The target, a chitin-binding type-3 domain-containing protein: MRTDIMAQAQAIRASMDAAAVVLTDAQAAAAPLLYRPWDGEGAAYAAGDRRLYGGYVYKCLQAHTSQSGWNPADAPSLWAQVLIPDPAVIPEWQQPESTNPYMTGDKVTHGGKTWRSTCDNNVWEPGVYGWEEV

The starting binder, a 71-residue minibinder: SRAEALRELLEALEINPEAFEGESPEEAVRRIQETIAKVFRGLGISFSEVEYRFRRLVRRVLGIELPAADQ

Folding the sequences together gives this model.
């Protein structure tokens, strides 16, 4: 019986999960081994869950129960790959959903200008509120 | 074998063993330790308890005396 070894492993796994839950997308993409492998055998997933598949971290887009044919690489309606942003490239502003707002200090391009967010949970268009031109 | 013991350790931790193909057990566990340390340091969280548990687990499963993460 390996009960005490499993208990130690479970405690470590729980600590890894607690950290993995609070990482930003950029941090998550940089630490893929922290994430549990995708389980394709009837696991329940909620929007925002992150799993490792094929060496990449994927974020669940909508609640579902897994099936083997709905792996993250082949189910783009259910999973999006979490990418490491290139810090030298400032992305174009895109209207965020409630689950992926911009945060203070994030930079985007919009309307031919570069903007920096001045608040957390920023869902506003640059030029309206919550952005300063840089 | 050491390779079988590493696979059992990774399965118990729910870490994908395919991420470590071609690595020795020593390389694999060091990389896991360093990754956790980097994440916890970046979050401002103490990792000493997790590190102690991990080093002890590695010693018991693999017989490897893993040094503390860099200090």

The site is a largely hydrophobic, helical surface running from the target's Ile5 through Ile12 and Met16 to Leu23, with Leu33 and Leu34 alongside and charges at Asp4, Arg13 and Arg36. The binder covers it with three helices and the loop after helix 1.

Every structure here, and every rise, fall or tie in binding, is a computational estimate and not a measurement. Each candidate carries one or more swaps in the binder and is compared with the template, the best design so far.

## Candidate 1

Q: What does swapping valine 50 to alanine do?

A: Computed binding goes down. Both side chains, in helix 3, only graze the target's Ile12 and Ser15, so the contacts explain little. Valine's extra bulk may support the binder's own packing.

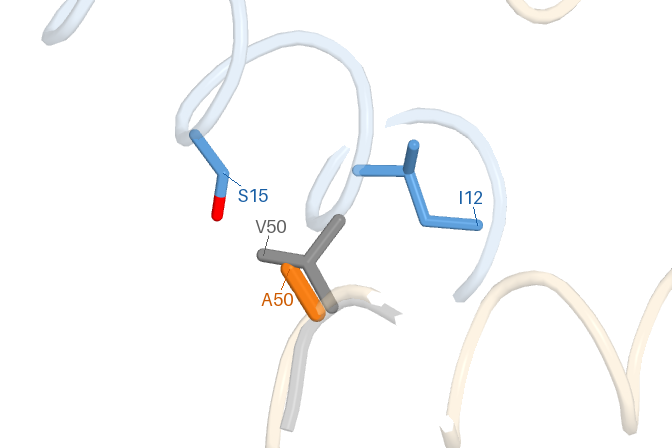
Valine 50 to alanine near the target's Ile12 and Ser15, with the old side chain gray, the new one orange and target residues blue. Dashes in these pictures mark polar contacts in a single prediction; the discussion ignores those that don't recur across predictions.

## Candidate 2

Q: How does isoleucine 32 to methionine fare?

A: It lowers computed binding. Either residue just brushes the target's Leu33 from helix 2. With no visible change in contacts, one guess is that branched isoleucine fits this space better than flexible methionine.

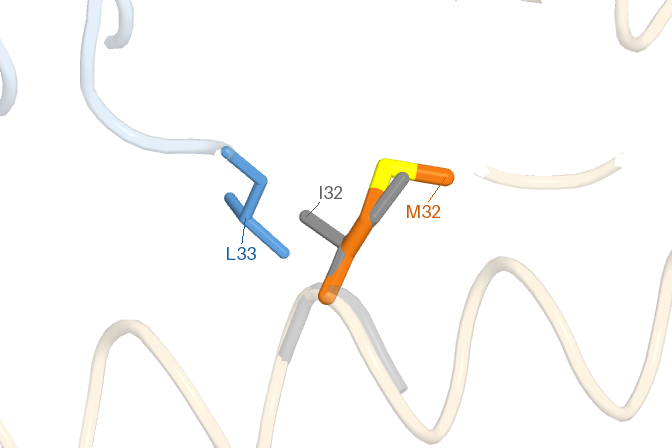
Isoleucine 32 to methionine beside the target's Leu33.

## Candidate 3

Q: What about glutamate 14 to lysine, phenylalanine 20 to aspartate and valine 39 to leucine?

A: Computed binding goes down sharply, and the binder cannot be placed reliably. In the template's loop, Glu14 forms a salt bridge with the target's Arg36, which lysine would be expected to repel. Phe20 and Val39 lie by the target's leucines, so those swaps could contribute too.

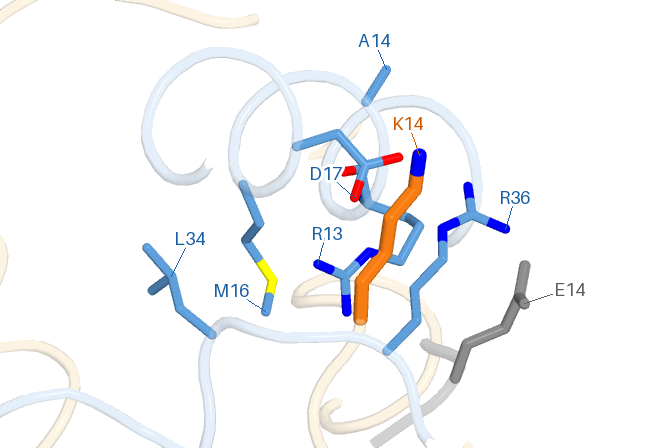
Glutamate 14 to lysine, laid onto the earlier pose, near the target's Arg13 and Arg36.

## Candidate 4

Q: What happens with glutamate 14 to aspartate?

A: Computed binding goes up, and this becomes the template. Asp14 keeps the backbone hydrogen bond to the target's Arg13 and the salt bridge to its Arg36, but now packs against Arg36 instead of Arg13. The shorter side chain probably holds the same charge in a better position.

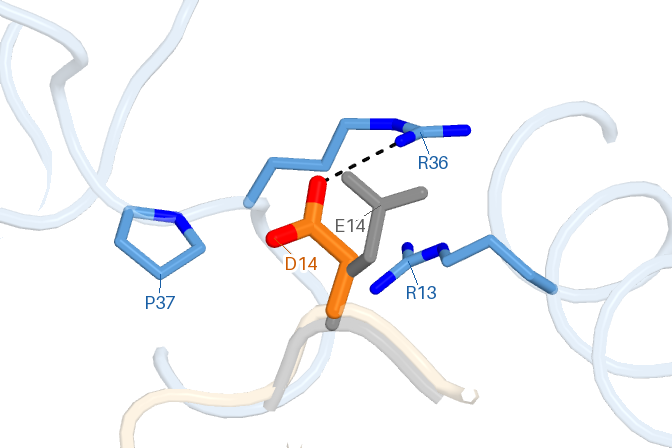
Glutamate 14 to aspartate among the target's Arg13, Arg36 and Pro37.

## Candidate 5

Q: How does the design respond to valine 39 to methionine?

A: With a large drop in computed binding. Val39, in helix 2, rests on the target's Leu23 and Leu34. Methionine reaches the target's Ala19 and Ala20 as well, but those extra contacts may reflect crowding in a space that valine already fills.

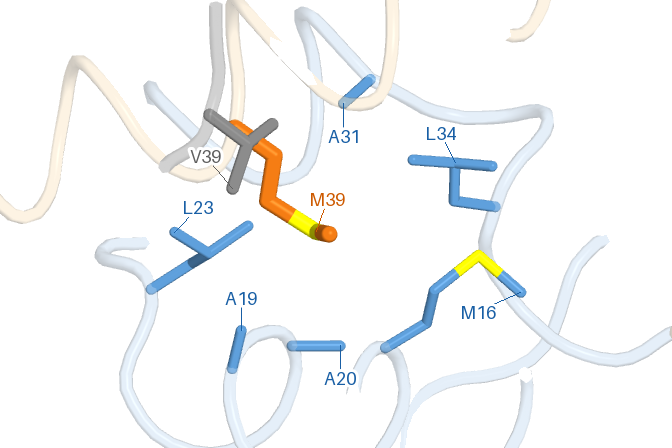
Valine 39 to methionine near the target's Ala19, Ala20, Leu23 and Leu34.

## Candidate 6

Q: What comes of glutamate 8 to tyrosine, phenylalanine 20 to isoleucine and phenylalanine 54 to tyrosine?

A: Computed binding falls a long way. Tyr8 gains a contact with the target's Ile5, but Ile20 loosens the hold that Phe20 now has on the target's Leu33. Tyr54 still meets the target's Ile12, possibly burying a hydroxyl in oily surroundings. The effects cannot be separated.

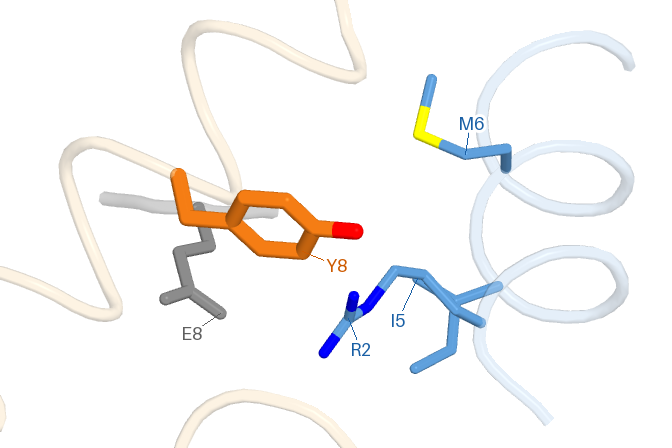
Glutamate 8 to tyrosine near the target's Arg2, Ile5 and Met6.

## Candidate 7

Q: What if we swap alanine 12 to leucine, leucine 43 to methionine and leucine 57 to valine?

A: Computed binding goes down. Leu12 only skims the target's Met6, where alanine sat snugly, while Met43 keeps leucine's partners. Val57, in helix 3, retains the target's Ile12 and adds Gln8 but loses Ile5 and Ala9. Looser packing along this target helix is a plausible cause.

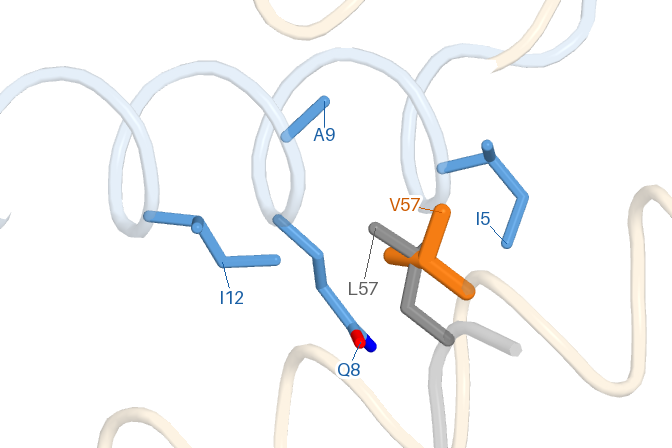
Leucine 57 to valine near the target's Ile5, Gln8, Ala9 and Ile12.

## Candidate 8

Q: Where does valine 39 to phenylalanine lead?

A: To lower computed binding. The ring keeps the target's Leu23 and Leu34 and extends to Gln27, Ala30 and Ala31, while the binder's Ile36 loses the target's Met16. It costs less than methionine despite its bulk, so shape seems to matter as well as size.

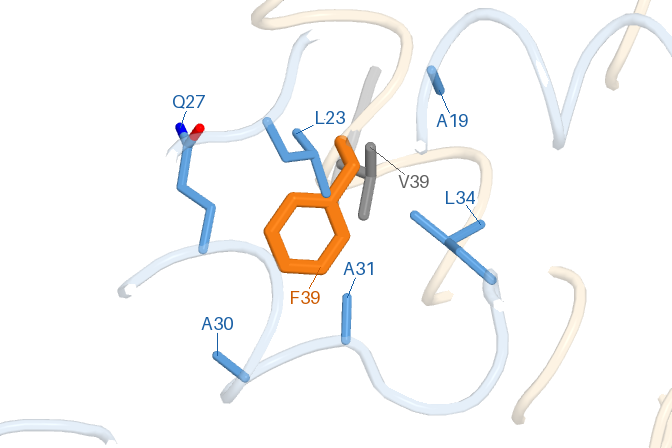
Valine 39 to phenylalanine near the target's Leu23, Gln27, Ala31 and Leu34.

## Candidate 9

Q: What is the effect of isoleucine 32 to alanine?

A: Computed binding goes down. In the current template, Ile32 packs against the target's Leu33, which alanine can hardly reach. Since methionine also lost ground, the position appears to favor isoleucine's particular shape.

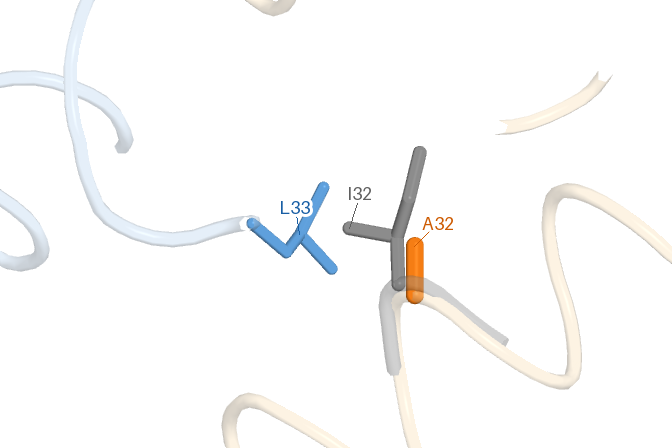
Isoleucine 32 to alanine beside the target's Leu33.

## Candidate 10

Q: Does glutamate 8 to aspartate make a difference?

A: Computed binding stays about level, and the template is kept. Glu8, in helix 1, has no lasting contact with the target, and aspartate merely brushes the target's Met1. Either acid seems acceptable at this edge.

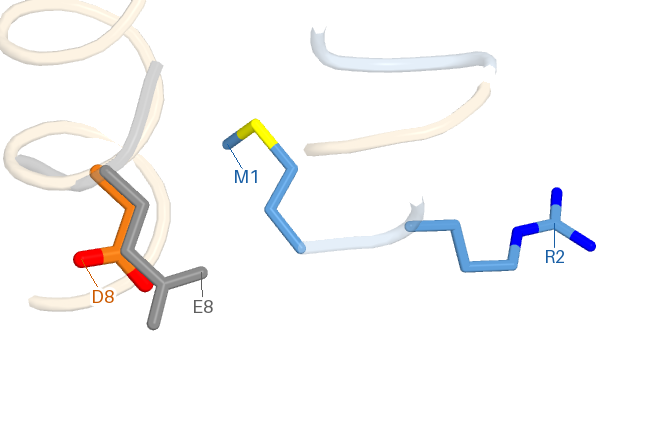
Glutamate 8 to aspartate near the target's Met1 and Arg2.

## Candidate 11

Q: What about arginine 2 to glutamine, aspartate 14 to glutamate and tyrosine 52 to arginine?

A: Together they bring computed binding down. Positions 2 and 52 make no stable target contact before or after. Glu14 shifts its packing from the target's Arg36 back to Arg13, undoing the earlier gain, which may account for the decline. The binder's Phe20 and Leu57 also lose packing.

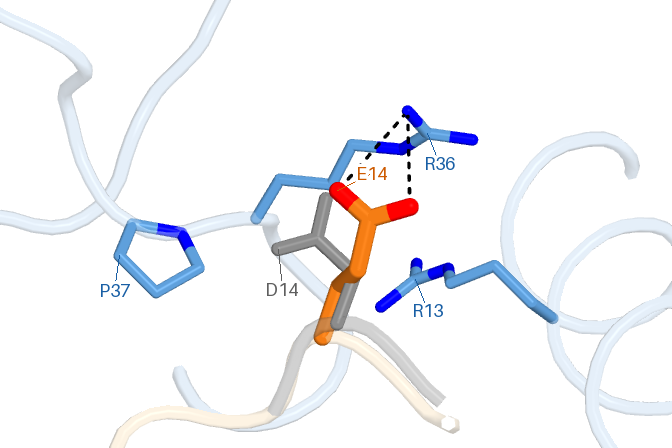
Aspartate 14 to glutamate among the target's Arg13, Arg36 and Pro37.

## Candidate 12

Q: How does arginine 60 to glutamine compare?

A: Computed binding is essentially unchanged, so the template stands. Arg60, in helix 3, forms a salt bridge with the target's Asp4, whereas glutamine only grazes that region. The bridge appears to add little, as is common for charge pairs exposed to water.

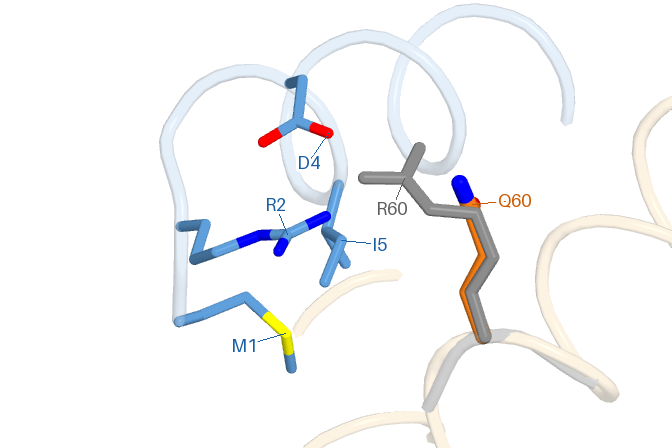
Arginine 60 to glutamine near the target's Arg2, Asp4 and Ile5.

## Candidate 13

Q: What follows from phenylalanine 20 to valine, arginine 31 to tyrosine and leucine 43 to tyrosine?

A: Computed binding goes down steeply. Val20 loses the target's Leu33, although Tyr31 now packs there. In helix 2, Tyr43 gains a hydrogen bond to the target's Gln27 but gives up Ala19. The new contacts apparently cannot replace the lost hydrophobic fit.

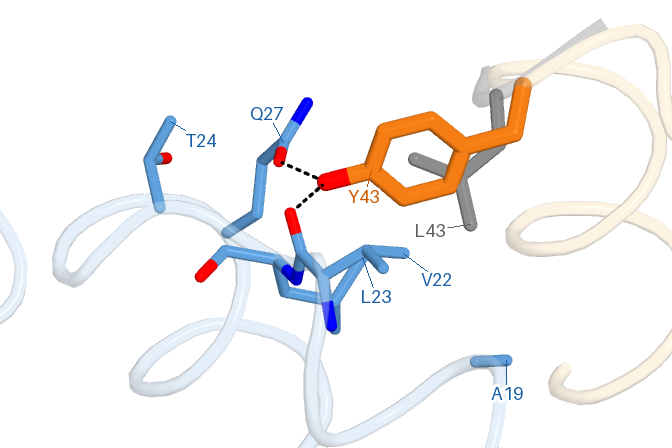
Leucine 43 to tyrosine near the target's Ala19, Val22, Leu23 and Gln27.

## Candidate 14

Q: How do glutamate 8 to isoleucine, aspartate 14 to glutamate and leucine 43 to methionine fare?

A: The fall in computed binding is large. Ile8 scarcely meets the target, and Glu14 keeps its salt bridge to the target's Arg36 without packing against it. Met43 this time holds only the target's Ala19, losing Val22 and Leu23. Several small losses may be adding up.

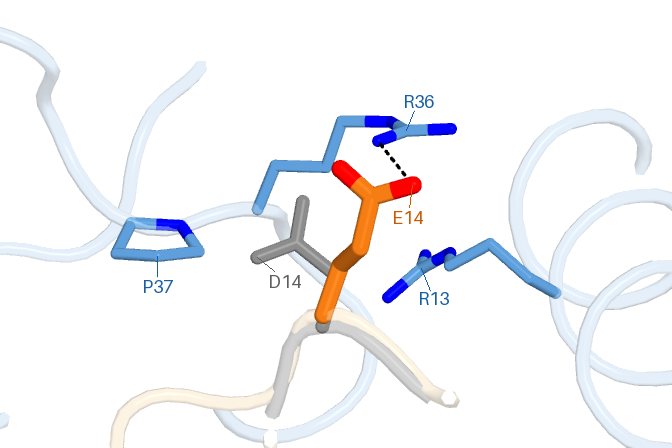
Aspartate 14 to glutamate beside the target's Arg13 and Arg36.

## Candidate 15

Q: What happens with aspartate 14 to glutamate, phenylalanine 20 to asparagine and leucine 43 to lysine?

A: Computed binding goes far down. Glu14 again stops packing on the target's Arg36, Asn20 leaves the target's Leu33, and Lys43 makes only glancing contacts. Polar side chains probably suit these last two hydrophobic spots poorly, though no swap is isolated here.

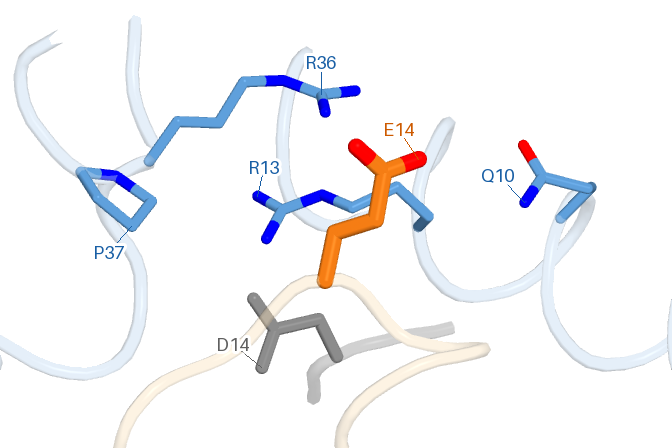
Aspartate 14 to glutamate near the target's Gln10, Arg13 and Arg36.

## Candidate 16

Q: What about aspartate 14 to tryptophan, threonine 35 to methionine and valine 39 to aspartate?

A: A large loss of computed binding results. Trp14 spreads over the target's Arg13, Arg36 and Pro37 but cannot form the salt bridge. Met35 keeps threonine's contact with the target's Leu33. Asp39 loses the target's Leu23 and puts a charge against Leu34, which is likely costly.

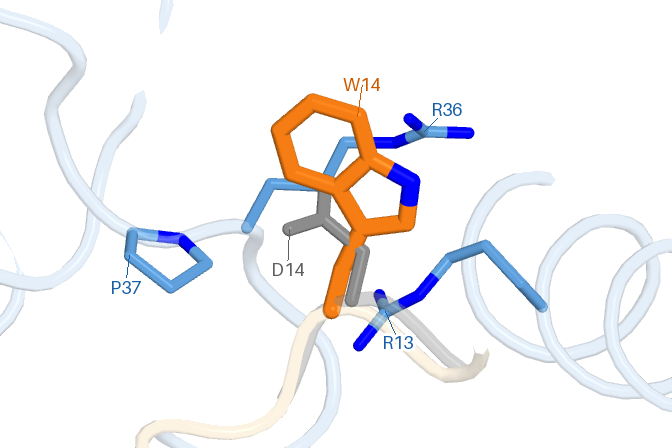
Aspartate 14 to tryptophan among the target's Arg13, Arg36 and Pro37.

## Candidate 17

Q: What comes of asparagine 16 to histidine, isoleucine 36 to leucine and arginine 60 to glutamine?

A: Computed binding goes down. His16 settles against the target's Pro37, Leu36 adds the target's Leu34 to Met16, and Gln60 trades its salt bridge for a hydrogen bond to the target's Gln8. The binder's Phe20 slips off the target's Leu33. Gln60 alone was neutral, which casts suspicion on the other two swaps.

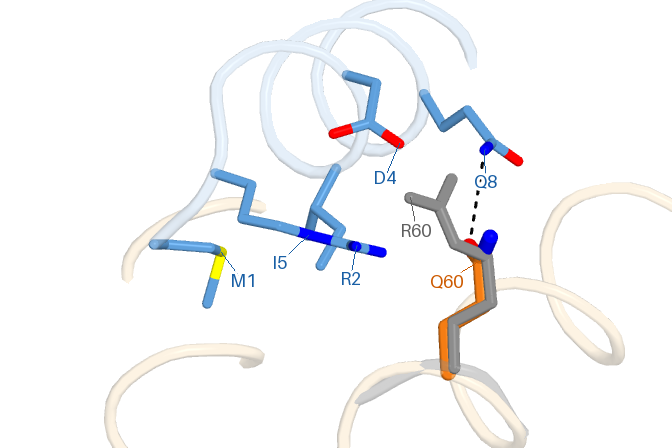
Arginine 60 to glutamine near the target's Asp4, Ile5 and Gln8.

## Candidate 18

Q: How do asparagine 16 to serine, alanine 19 to leucine and leucine 57 to phenylalanine fare?

A: Computed binding goes up, and all three swaps enter the template. Ser16, like asparagine, makes only light contact. In the loop, Leu19 bridges the target's Leu33 and Leu52, where alanine had no consistent partner, and the binder's Glu18 gains backbone hydrogen bonding at the target's Gly54 and Gly55. Phe57 covers the target's Ile5, Ala9 and Ile12, as leucine did, with a broader side chain. Fuller hydrophobic packing may explain the gain, but the credit cannot be divided.

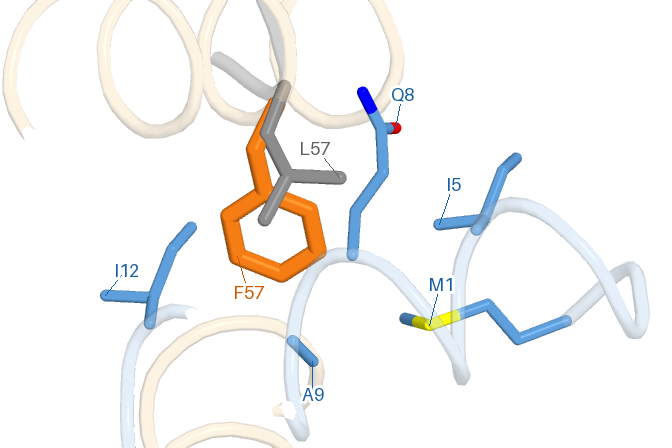
Leucine 57 to phenylalanine against the target's Ile5, Ala9 and Ile12.

## Candidate 19

Q: What do glutamate 18 to arginine, leucine 19 to aspartate and isoleucine 32 to tyrosine do?

A: Computed binding goes down drastically, and no dependable bound arrangement emerges. On the template's geometry, Arg18 would replace the acid bonded to the target's glycine loop, Asp19 would put a charge between the target's Leu33 and Leu52, and Tyr32 might crowd that same Leu33. Any of these could contribute.

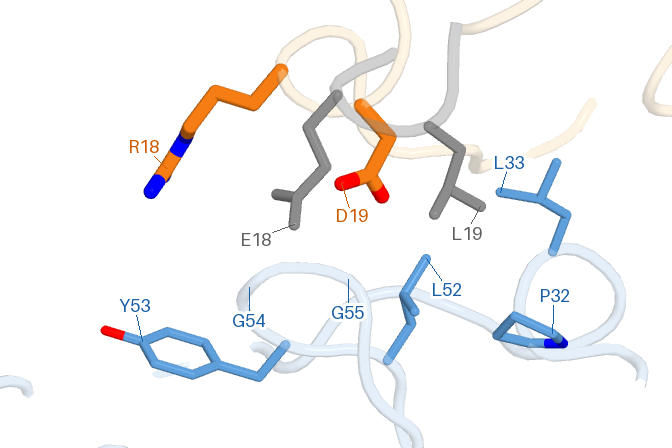
Leucine 19 to aspartate and glutamate 18 to arginine near the target's Leu33, Leu52, Gly54 and Gly55.

## What this target wants

The best design is candidate 18, which carries Asp14, Ser16, Leu19 and Phe57. Its modelled interface is confident, and its computed binding is far above the start's.

Its sequence: SRAEALRELLEALDISPELFEGESPEEAVRRIQETIAKVFRGLGISFSEVEYRFRRFVRRVLGIELPAADQ

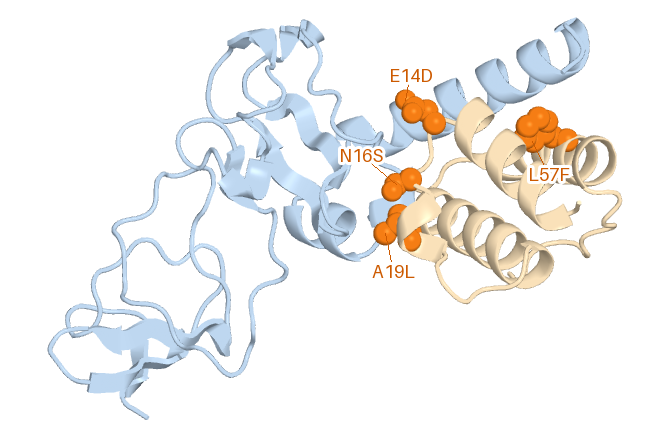
The final complex, with the target pale blue, the binder pale orange and side chains that differ from the start as orange spheres.

The predictions favor a closely fitted hydrophobic face. The binder's Leu13, Phe54 and Phe57 cover the target's Ile12, while its Ile15 and Ile36 meet the target's Met16. Compact Val39 and nonpolar Leu43 suit the patch around the target's Leu23, and Leu19, Phe20 and Ile32 surround the target's Leu33. Of these, only Val39 and Ile32 were swapped alone, and both beat their replacements.

Among polar contacts, the predictions favor a short acid at binder position 14, facing the target's Arg36. The binder's Glu18 offers a plausible second anchor, while its Arg60 salt bridge seems dispensable. They disfavor enlarging position 39, shrinking positions 32 or 50 and, judging from combined swaps, removing the acid at 14 or putting charges on the hydrophobic face.